# A nanobody against a putative replication termination protein

The binder covers two helical stretches of a putative replication termination protein from Jenstvirus jenst, together with the loop between them. This surface mixes charged side chains, small hydrophobic patches and exposed backbone. All structures and binding effects described here are computed, not measured.

Target sequence: MMKRNNRERNFLTKQRAFLKVYLITKIKKGRSYGLQLARELADEFIRDGFVPTSAEVYRSLDELVEQGIVSRHTQLQEGTEKKPIIIYKISDLHRADSYLQLVQQDLKRSQRLIEKALKDNFHK

Starting nanobody: QVQLVESGGGLVQAGGSLRLSCAASGFLPGLLLNAWYRQAPGKEREWVAAIFDDEDDTKYADSVKGRFTISRDNAKNTVYLQMNSLKPEDTAVYYCYVSGYERYWGQGTQVTVSA

This is the structural model for those sequences.
Amino acid sequence: MMKRNNRERNFLTKQRAFLKVYLITKIKKGRSYGLQLARELADEFIRDGFVPTSAEVYRSLDELVEQGIVSRHTQLQEGTEKKPIIIYKISDLHRADSYLQLVQQDLKRSQRLIEKALKDNFHK
Amino acid sequence: QVQLVESGGGLVQAGGSLRLSCAASGFLPGLLLNAWYRQAPGKEREWVAAIFDDEDDTKYADSVKGRFTISRDNAKNTVYLQMNSLKPEDTAVYYCYVSGYERYWGQGTQVTVSA
Repeated sequence: MMKRNNRERNFLTKQRAFLKVYLITKIKKGRSYGLQLARELADEFIRDGFVPTSAEVYRSLDELVEQGIVSRHTQLQEGTEKKPIIIYKISDLHRADSYLQLVQQDLKRSQRLIEKALKDNFHK
Repeated sequence: QVQLVESGGGLVQAGGSLRLSCAASGFLPGLLLNAWYRQAPGKEREWVAAIFDDEDDTKYADSVKGRFTISRDNAKNTVYLQMNSLKPEDTAVYYCYVSGYERYWGQGTQVTVSA
């Protein structure tokens, strides 16, 4: 009989917003390519069992573009037969910082709720 | 649909070796990495090792560095975990994991290391 894995349950926090914070931060630091971003997020979270899929990374990047926080650009490589590459840059630093501040407030609230639940229900 | 099938688990004495295999039954779009996780009874699942699709870069949890080696045979669509110098604390169900366009888990293979 196959055991179901508890990791299939959602966290209390907004998981998509959590991912976007890391994407914005890395793009601010000069990370530009989707696979580079996905690779670095895997490095961040593999120990905690929360490795975003490439679909989740690209969906989150698409949403950041729609929000006007990040812009997507096609960069042509030298050479007549090279494929253009897609790069991401911060489009509006004010919007990026405002979004980060909003998510920080949400994360701090979620942290307090998680700490309360653990304190109230599990130390006994 | 893609299925991951683990094999190679079993009972082994401390100091011994086992080689786990994880074969994928189909194409893995957007492959980012293959990994092994393990879960001992009553404990949280923990990461053991990973091999990334690009350049076959590998990473290991501190508890297994130097003893375990992850590798990939692309022709067989199979990832391996070579486990040497096994210790009783390595006893767990080992799960193959793939992250690509979607995520996939194997059903697990038991590894038991007796003192």

Numbering runs sequentially along each chain, without an antibody numbering scheme. Each variant is compared with the parent, the best design so far, and all replacements are in the binder, mostly in its binding loops, CDR1 to CDR3.

## CDR3 and the target's central loop

The first variant is p.Glu55Asp/p.Ser99Asn/p.Tyr101Ser; binding rises, per the model. In CDR2, Asp55 forms a salt bridge with target Arg39 that glutamate did not. In CDR3, Asn99 hydrogen-bonds to the backbone of target Val51 and Pro52, which serine only grazed. Ser101 gives up tyrosine's packing on target Ala55 but adds a backbone hydrogen bond to target Ser54. The credit cannot be divided, and all three replacements enter the parent.

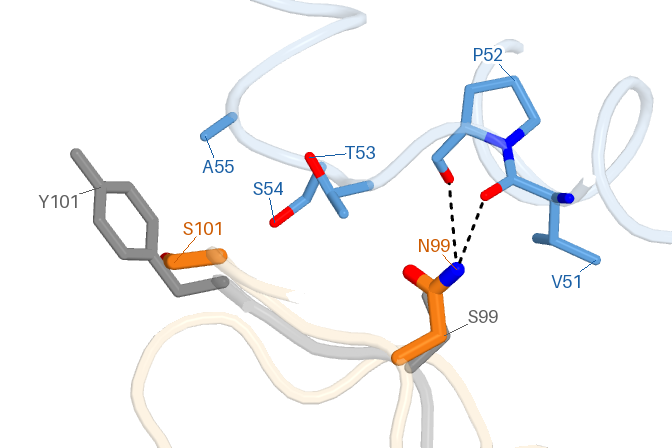
The p.Ser99Asn/p.Tyr101Ser replacements beside target Val51 to Ala55, with old side chains gray, new ones orange and target residues blue. Here and below, any dashes link polar atoms that lie close in one sampled model; the text counts only contacts that most of the models share.

With p.Ala35Tyr/p.Phe52Gln/p.Asn99Ile, the binder is expected to bind far less tightly. No reliable pose emerges, so the new contacts are unknown. Plausible causes include crowding near target Ile46, loss of Phe52's packing on target Arg39 and Ala42, and loss of Asn99's hydrogen bonds.

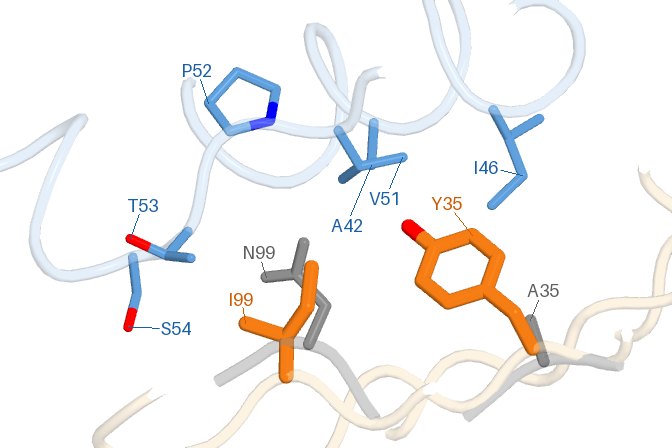
The p.Ala35Tyr/p.Asn99Ile replacements, laid onto the parent's pose, near target Ile46 and Val51 to Ser54.

The p.Gly100Ala variant brings neither gain nor loss in predicted binding, and the parent stays. Alanine makes the same backbone hydrogen bonds to target Ser54 as glycine, so a methyl group appears to be tolerated here.

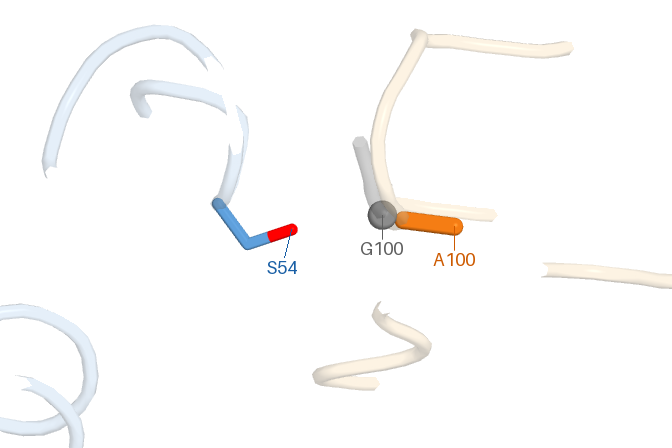
The p.Gly100Ala replacement beside target Ser54.

Next comes p.Asn99Leu; modelled binding holds steady, and the parent is retained. Leucine trades asparagine's hydrogen bonds for nonpolar contact with target Val51 and Thr53. The pose shifts: binder Leu33 and Tyr37 lose contact with target Ile46, while binder Tyr60 gains a backbone hydrogen bond to target Arg47. These changes may roughly cancel.

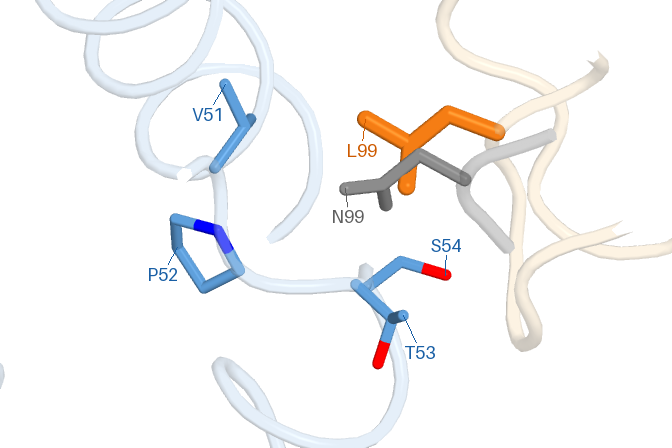
The p.Asn99Leu replacement against target Val51 to Ser54.

## The charged edges

With p.Asp55Asn, the binder is expected to bind about as tightly, so the parent stands. The neutral amide loses the salt bridge and only brushes target Arg39. Binder Asp54 and Asp57 also pair with that arginine, which may make this charge dispensable.

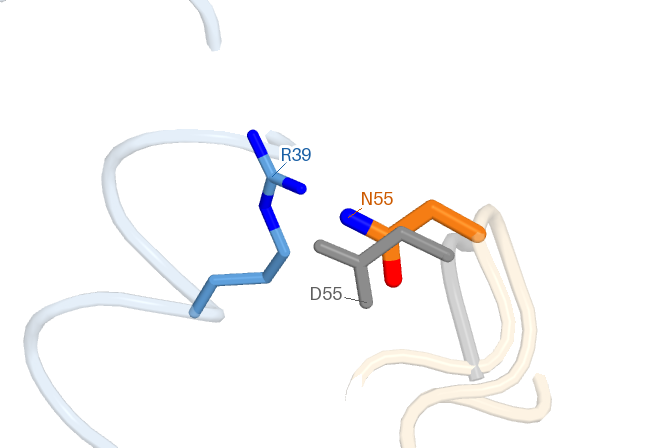
The p.Asp55Asn replacement near target Arg39.

The p.Asp55Tyr/p.Glu102Gln/p.Arg103Lys variant is predicted to bind worse and is dropped. Tyr55 loses the bridge to target Arg39, while position 102 remains at the margin of target Thr53. Lys103 preserves arginine's contacts with target Val51 and Thr53, but not its salt bridge to target Glu56.

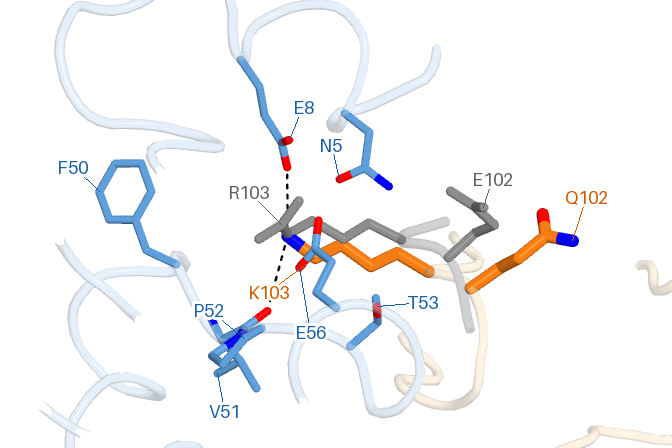
The p.Glu102Gln/p.Arg103Lys replacements near target Val51, Thr53 and Glu56.

Tried alone, p.Arg103Lys lowers binding, per the model, and so could account for the preceding result. Lysine again keeps the loop contacts, but now pairs with target Glu8 instead of Glu56. Its compact amine may fit this site less well than arginine's broad guanidinium group, although the contacts do not settle the cause.

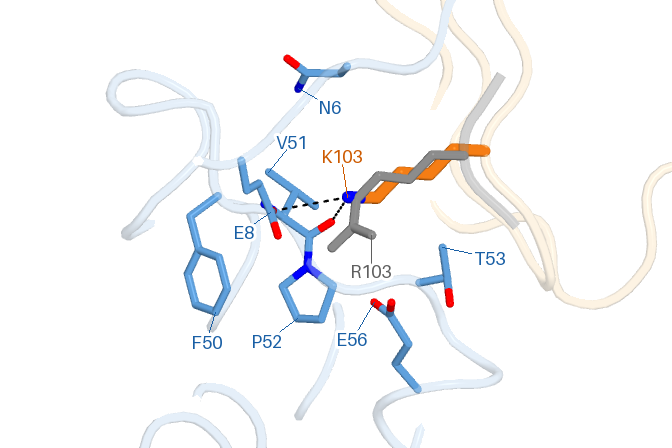
The p.Arg103Lys replacement among target Glu8, Val51, Thr53 and Glu56.

## Around target Thr53 and Arg39

With p.Leu32Tyr/p.Asn99Leu/p.Glu102Thr, the binder is expected to bind less tightly. In CDR1, Leu32 lay against target Ala38 and Arg39; tyrosine leaves Arg39, reaches target Leu35 and Ser54, and hydrogen-bonds to the backbone of target Pro52. Leu99 again exchanges hydrogen bonds for packing, and Thr102 stays peripheral. Since Leu99 alone was neutral, the bulky tyrosine or the combination may be responsible.

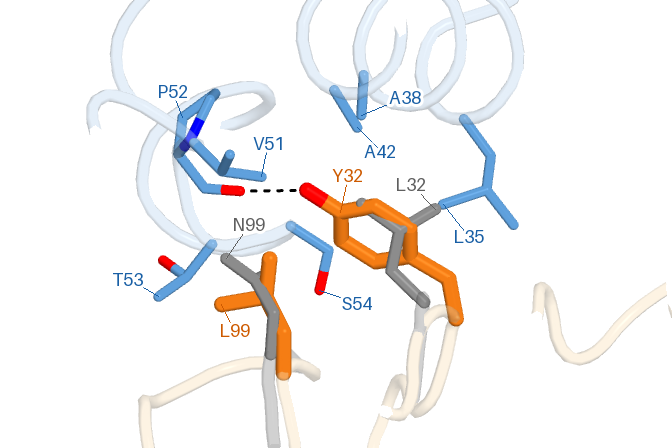
The p.Leu32Tyr/p.Asn99Leu replacements near target Leu35, Ala38 and Val51 to Ser54.

The p.Tyr97Asn/p.Gly100Thr/p.Arg103Asn variant binds worse in the prediction and is set aside. Asn97 loses a faint contact with target Val51, while Thr100 keeps the backbone bonds to target Ser54. The short Asn103 still touches target Thr53 but no longer bonds to Val51 or Glu56. Binder Leu33 and Tyr37 also release target Ile46, so no single cause stands out.

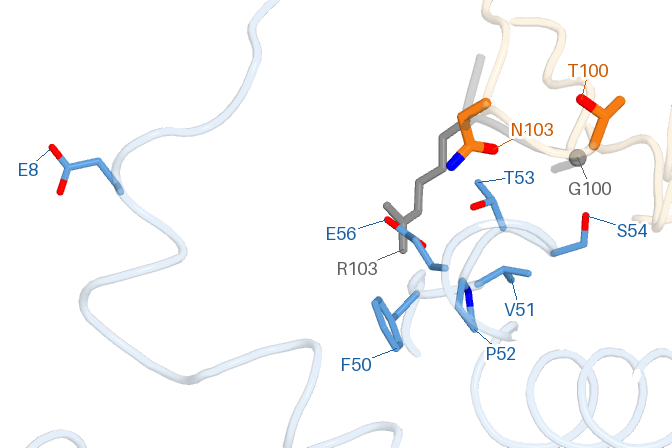
The p.Gly100Thr/p.Arg103Asn replacements beside target Val51 to Ser54 and Glu56.

Next is p.Asp57Ser; computed binding holds steady, leaving the parent unchanged. A hydrogen bond replaces the salt bridge to target Arg39, again suggesting that CDR2 has negative charge to spare.

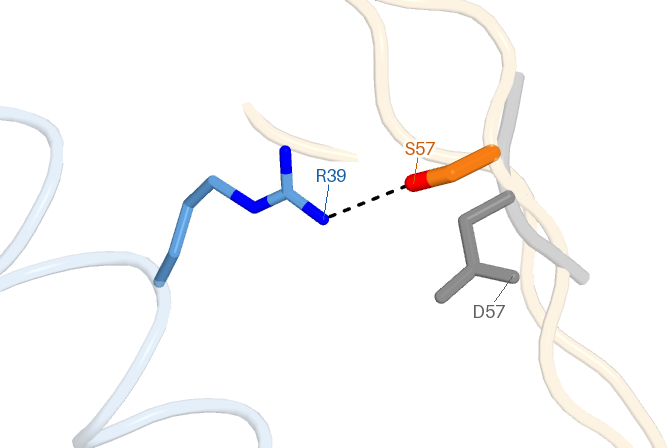
The p.Asp57Ser replacement beside target Arg39.

With p.Leu33Gly/p.Tyr97Leu/p.Glu102Pro, the binder is expected to bind much less tightly, and the model finds no dependable pose. Leu33 had rested on target Ile46, whereas the other two positions made little contact. Glycine loosens a backbone and proline restricts it, so distorted loops are a possible explanation.

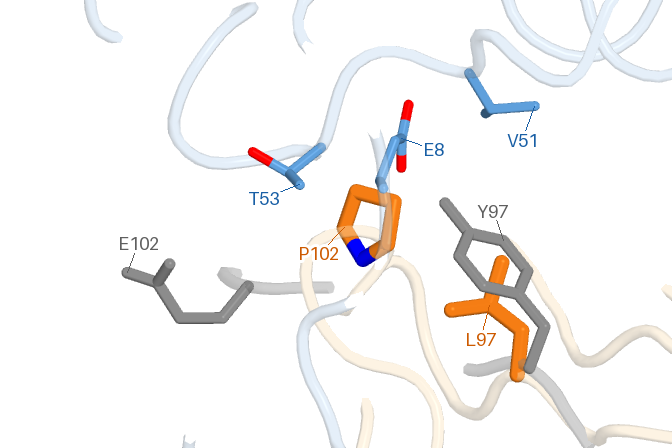
The p.Tyr97Leu/p.Glu102Pro replacements, laid onto the parent's pose, near target Glu8, Val51 and Thr53.

## CDR1, CDR3 and the helix beginning at target Ser54

The p.Gly30Asp/p.Leu32Ile/p.Gly100Ala variant is predicted to bind better and becomes the parent. Gly30 offered only a backbone hydrogen bond to target Ser54; Asp30 hydrogen-bonds to that serine and packs against it and target Leu35. Ile32 keeps target Ala38 and exchanges Arg39 for Thr53 and Ser54. Ala100 retains its backbone pairing with Ser54, although binder Tyr37 and Asn99 lose their bonds to target Ile46 and Val51, respectively. Because Ala100 alone was neutral, the CDR1 pair is the likelier source of the gain.

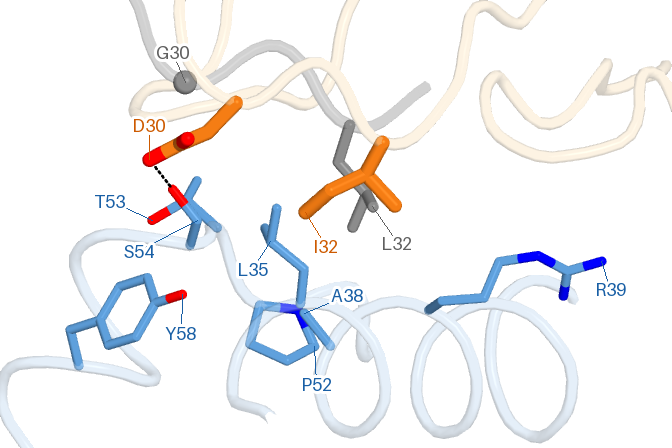
The p.Gly30Asp/p.Leu32Ile replacements among target Leu35, Ala38, Arg39, Thr53 and Ser54.

Next, p.Ser101Tyr restores the starting residue; binding rises, per the model, and this variant becomes the parent. Tyrosine keeps serine's backbone bonds to target Thr53 and Ala55 and lays its ring against Ala55 and target Tyr58, while binder Ile32 moves toward target Leu35. Covering this nonpolar patch probably supplies the gain. It also suggests that the first variant owed its advantage to its other replacements.

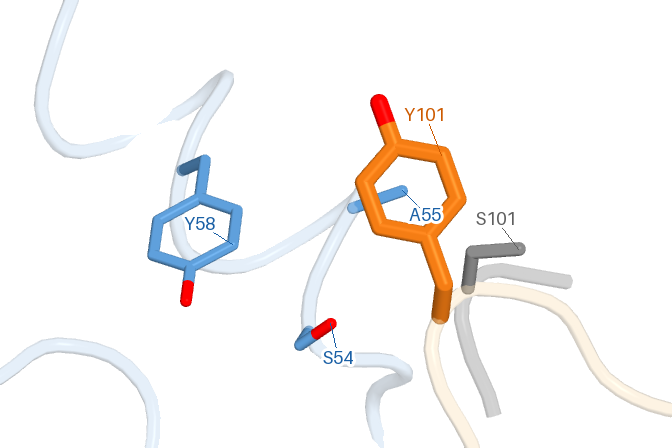
The p.Ser101Tyr replacement beside target Ser54, Ala55 and Tyr58.

With p.Pro29Glu/p.Asn34Tyr/p.Arg103Gln, the binder is expected to bind about as tightly, and the parent stays. Positions 29 and 34 make no lasting target contact before or after. Gln103 still touches target Thr53 but loses the bonds to Val51 and Glu56, and binder Tyr101 slips off target Tyr58. The contacts do not explain why these losses are tolerated, but the Glu56 bridge appears dispensable in this setting.

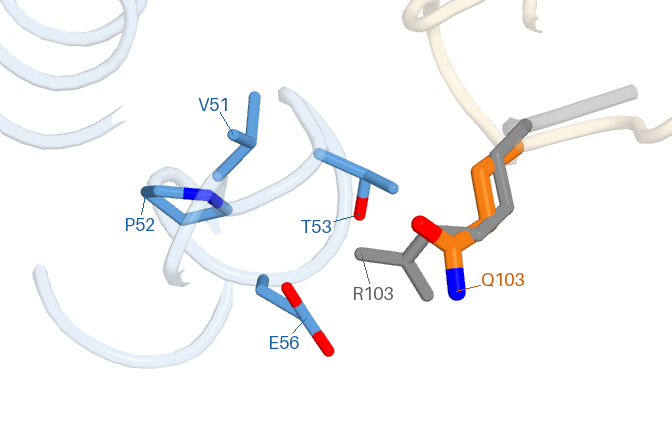
The p.Arg103Gln replacement near target Val51, Thr53 and Glu56.

## CDR2 and the helix carrying target Arg39

The p.Phe52Asn variant is predicted to bind far worse and is dropped. Phenylalanine lies across target Arg39, Ala42 and Asp43, whereas the small, polar asparagine hardly reaches them. Binder Asp54 also loses its packing and salt bridge with Arg39. The ring probably both covers the helix and holds the arginine in place, which would also fit the poor prediction for the earlier variant containing Gln52.

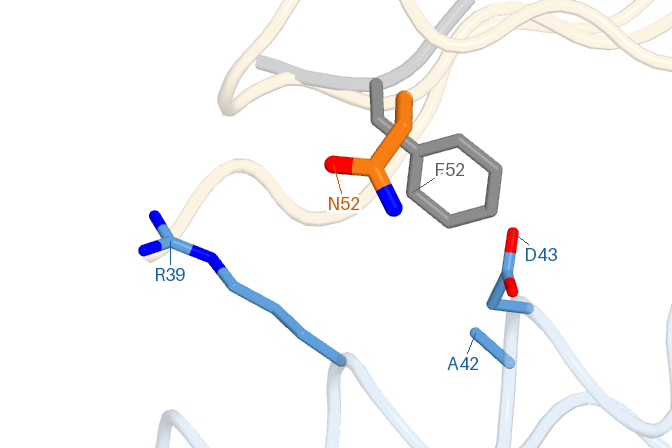
The p.Phe52Asn replacement over target Arg39, Ala42 and Asp43.

With p.Asp55Trp/p.Asp57Glu/p.Lys59Asn, modelled binding drops. Trp55 loses the bridge to target Arg39, and Glu57, like the parent's aspartate, sits near the like charge of target Asp43. Asn59 gives up lysine's salt bridge, hydrogen bond and packing with Asp43. Leaving neighboring acids without that positive charge may be costly, though this replacement is not tested alone.

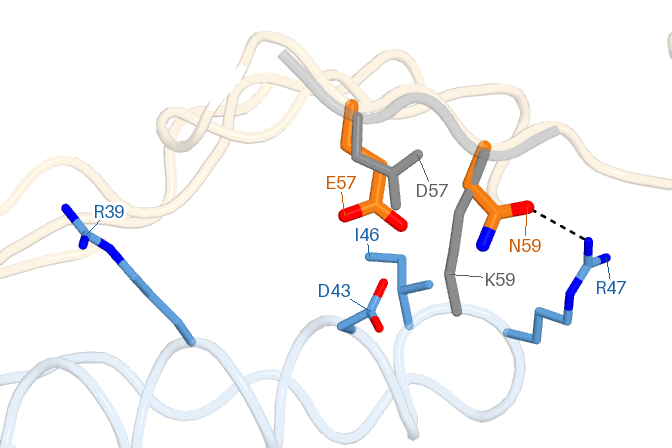
The p.Asp57Glu/p.Lys59Asn replacements near target Arg39, Asp43 and Arg47.

## The whole interface

The best design carries p.Gly30Asp/p.Leu32Ile/p.Glu55Asp/p.Ser99Asn/p.Gly100Ala, with Tyr101 restored. It is predicted to bind far better than the starting nanobody, and its modelled interface is confident.

Final sequence: QVQLVESGGGLVQAGGSLRLSCAASGFLPDLILNAWYRQAPGKEREWVAAIFDDDDDTKYADSVKGRFTISRDNAKNTVYLQMNSLKPEDTAVYYCYVNAYERYWGQGTQVTVSA

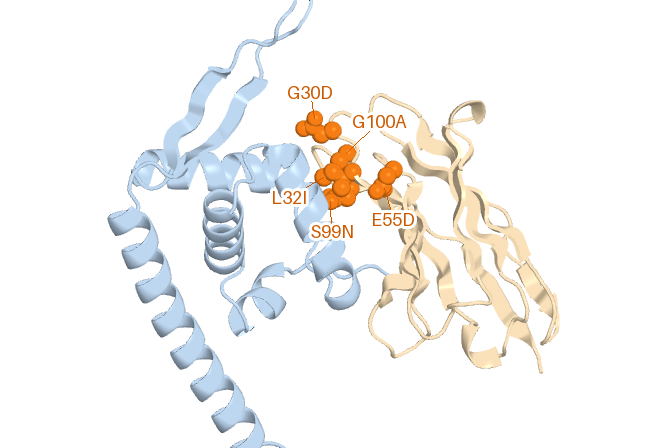
The final complex, with the target pale blue, the binder pale orange and side chains that differ from the start shown as orange spheres.

The predictions favor aromatic side chains at two binder positions: Phe52 across target Arg39, Ala42 and Asp43, and Tyr101 against target Ala55 and Tyr58. They also favor Asp30 and Ile32 as a pair near target Leu35, and a CDR3 backbone that hydrogen-bonds along target Thr53 to Ala55. Position 100 accepts glycine or alanine, and position 99 asparagine or leucine.

Around this core, the modelled interface matches charges: binder acids meet target Arg39, Lys59 meets target Asp43, and Arg103 meets target Glu56. Framework Trp47, Tyr60 and Asp62 engage target Arg47. The charge at binder position 55 or 57 can be removed singly at little predicted cost.

The clearest replacements to avoid are a small polar residue at binder position 52 and lysine at 103. The predictions also count against losing Lys59, placing tyrosine at 32, or introducing Gly33 and Pro102, although that evidence comes only from combined replacements.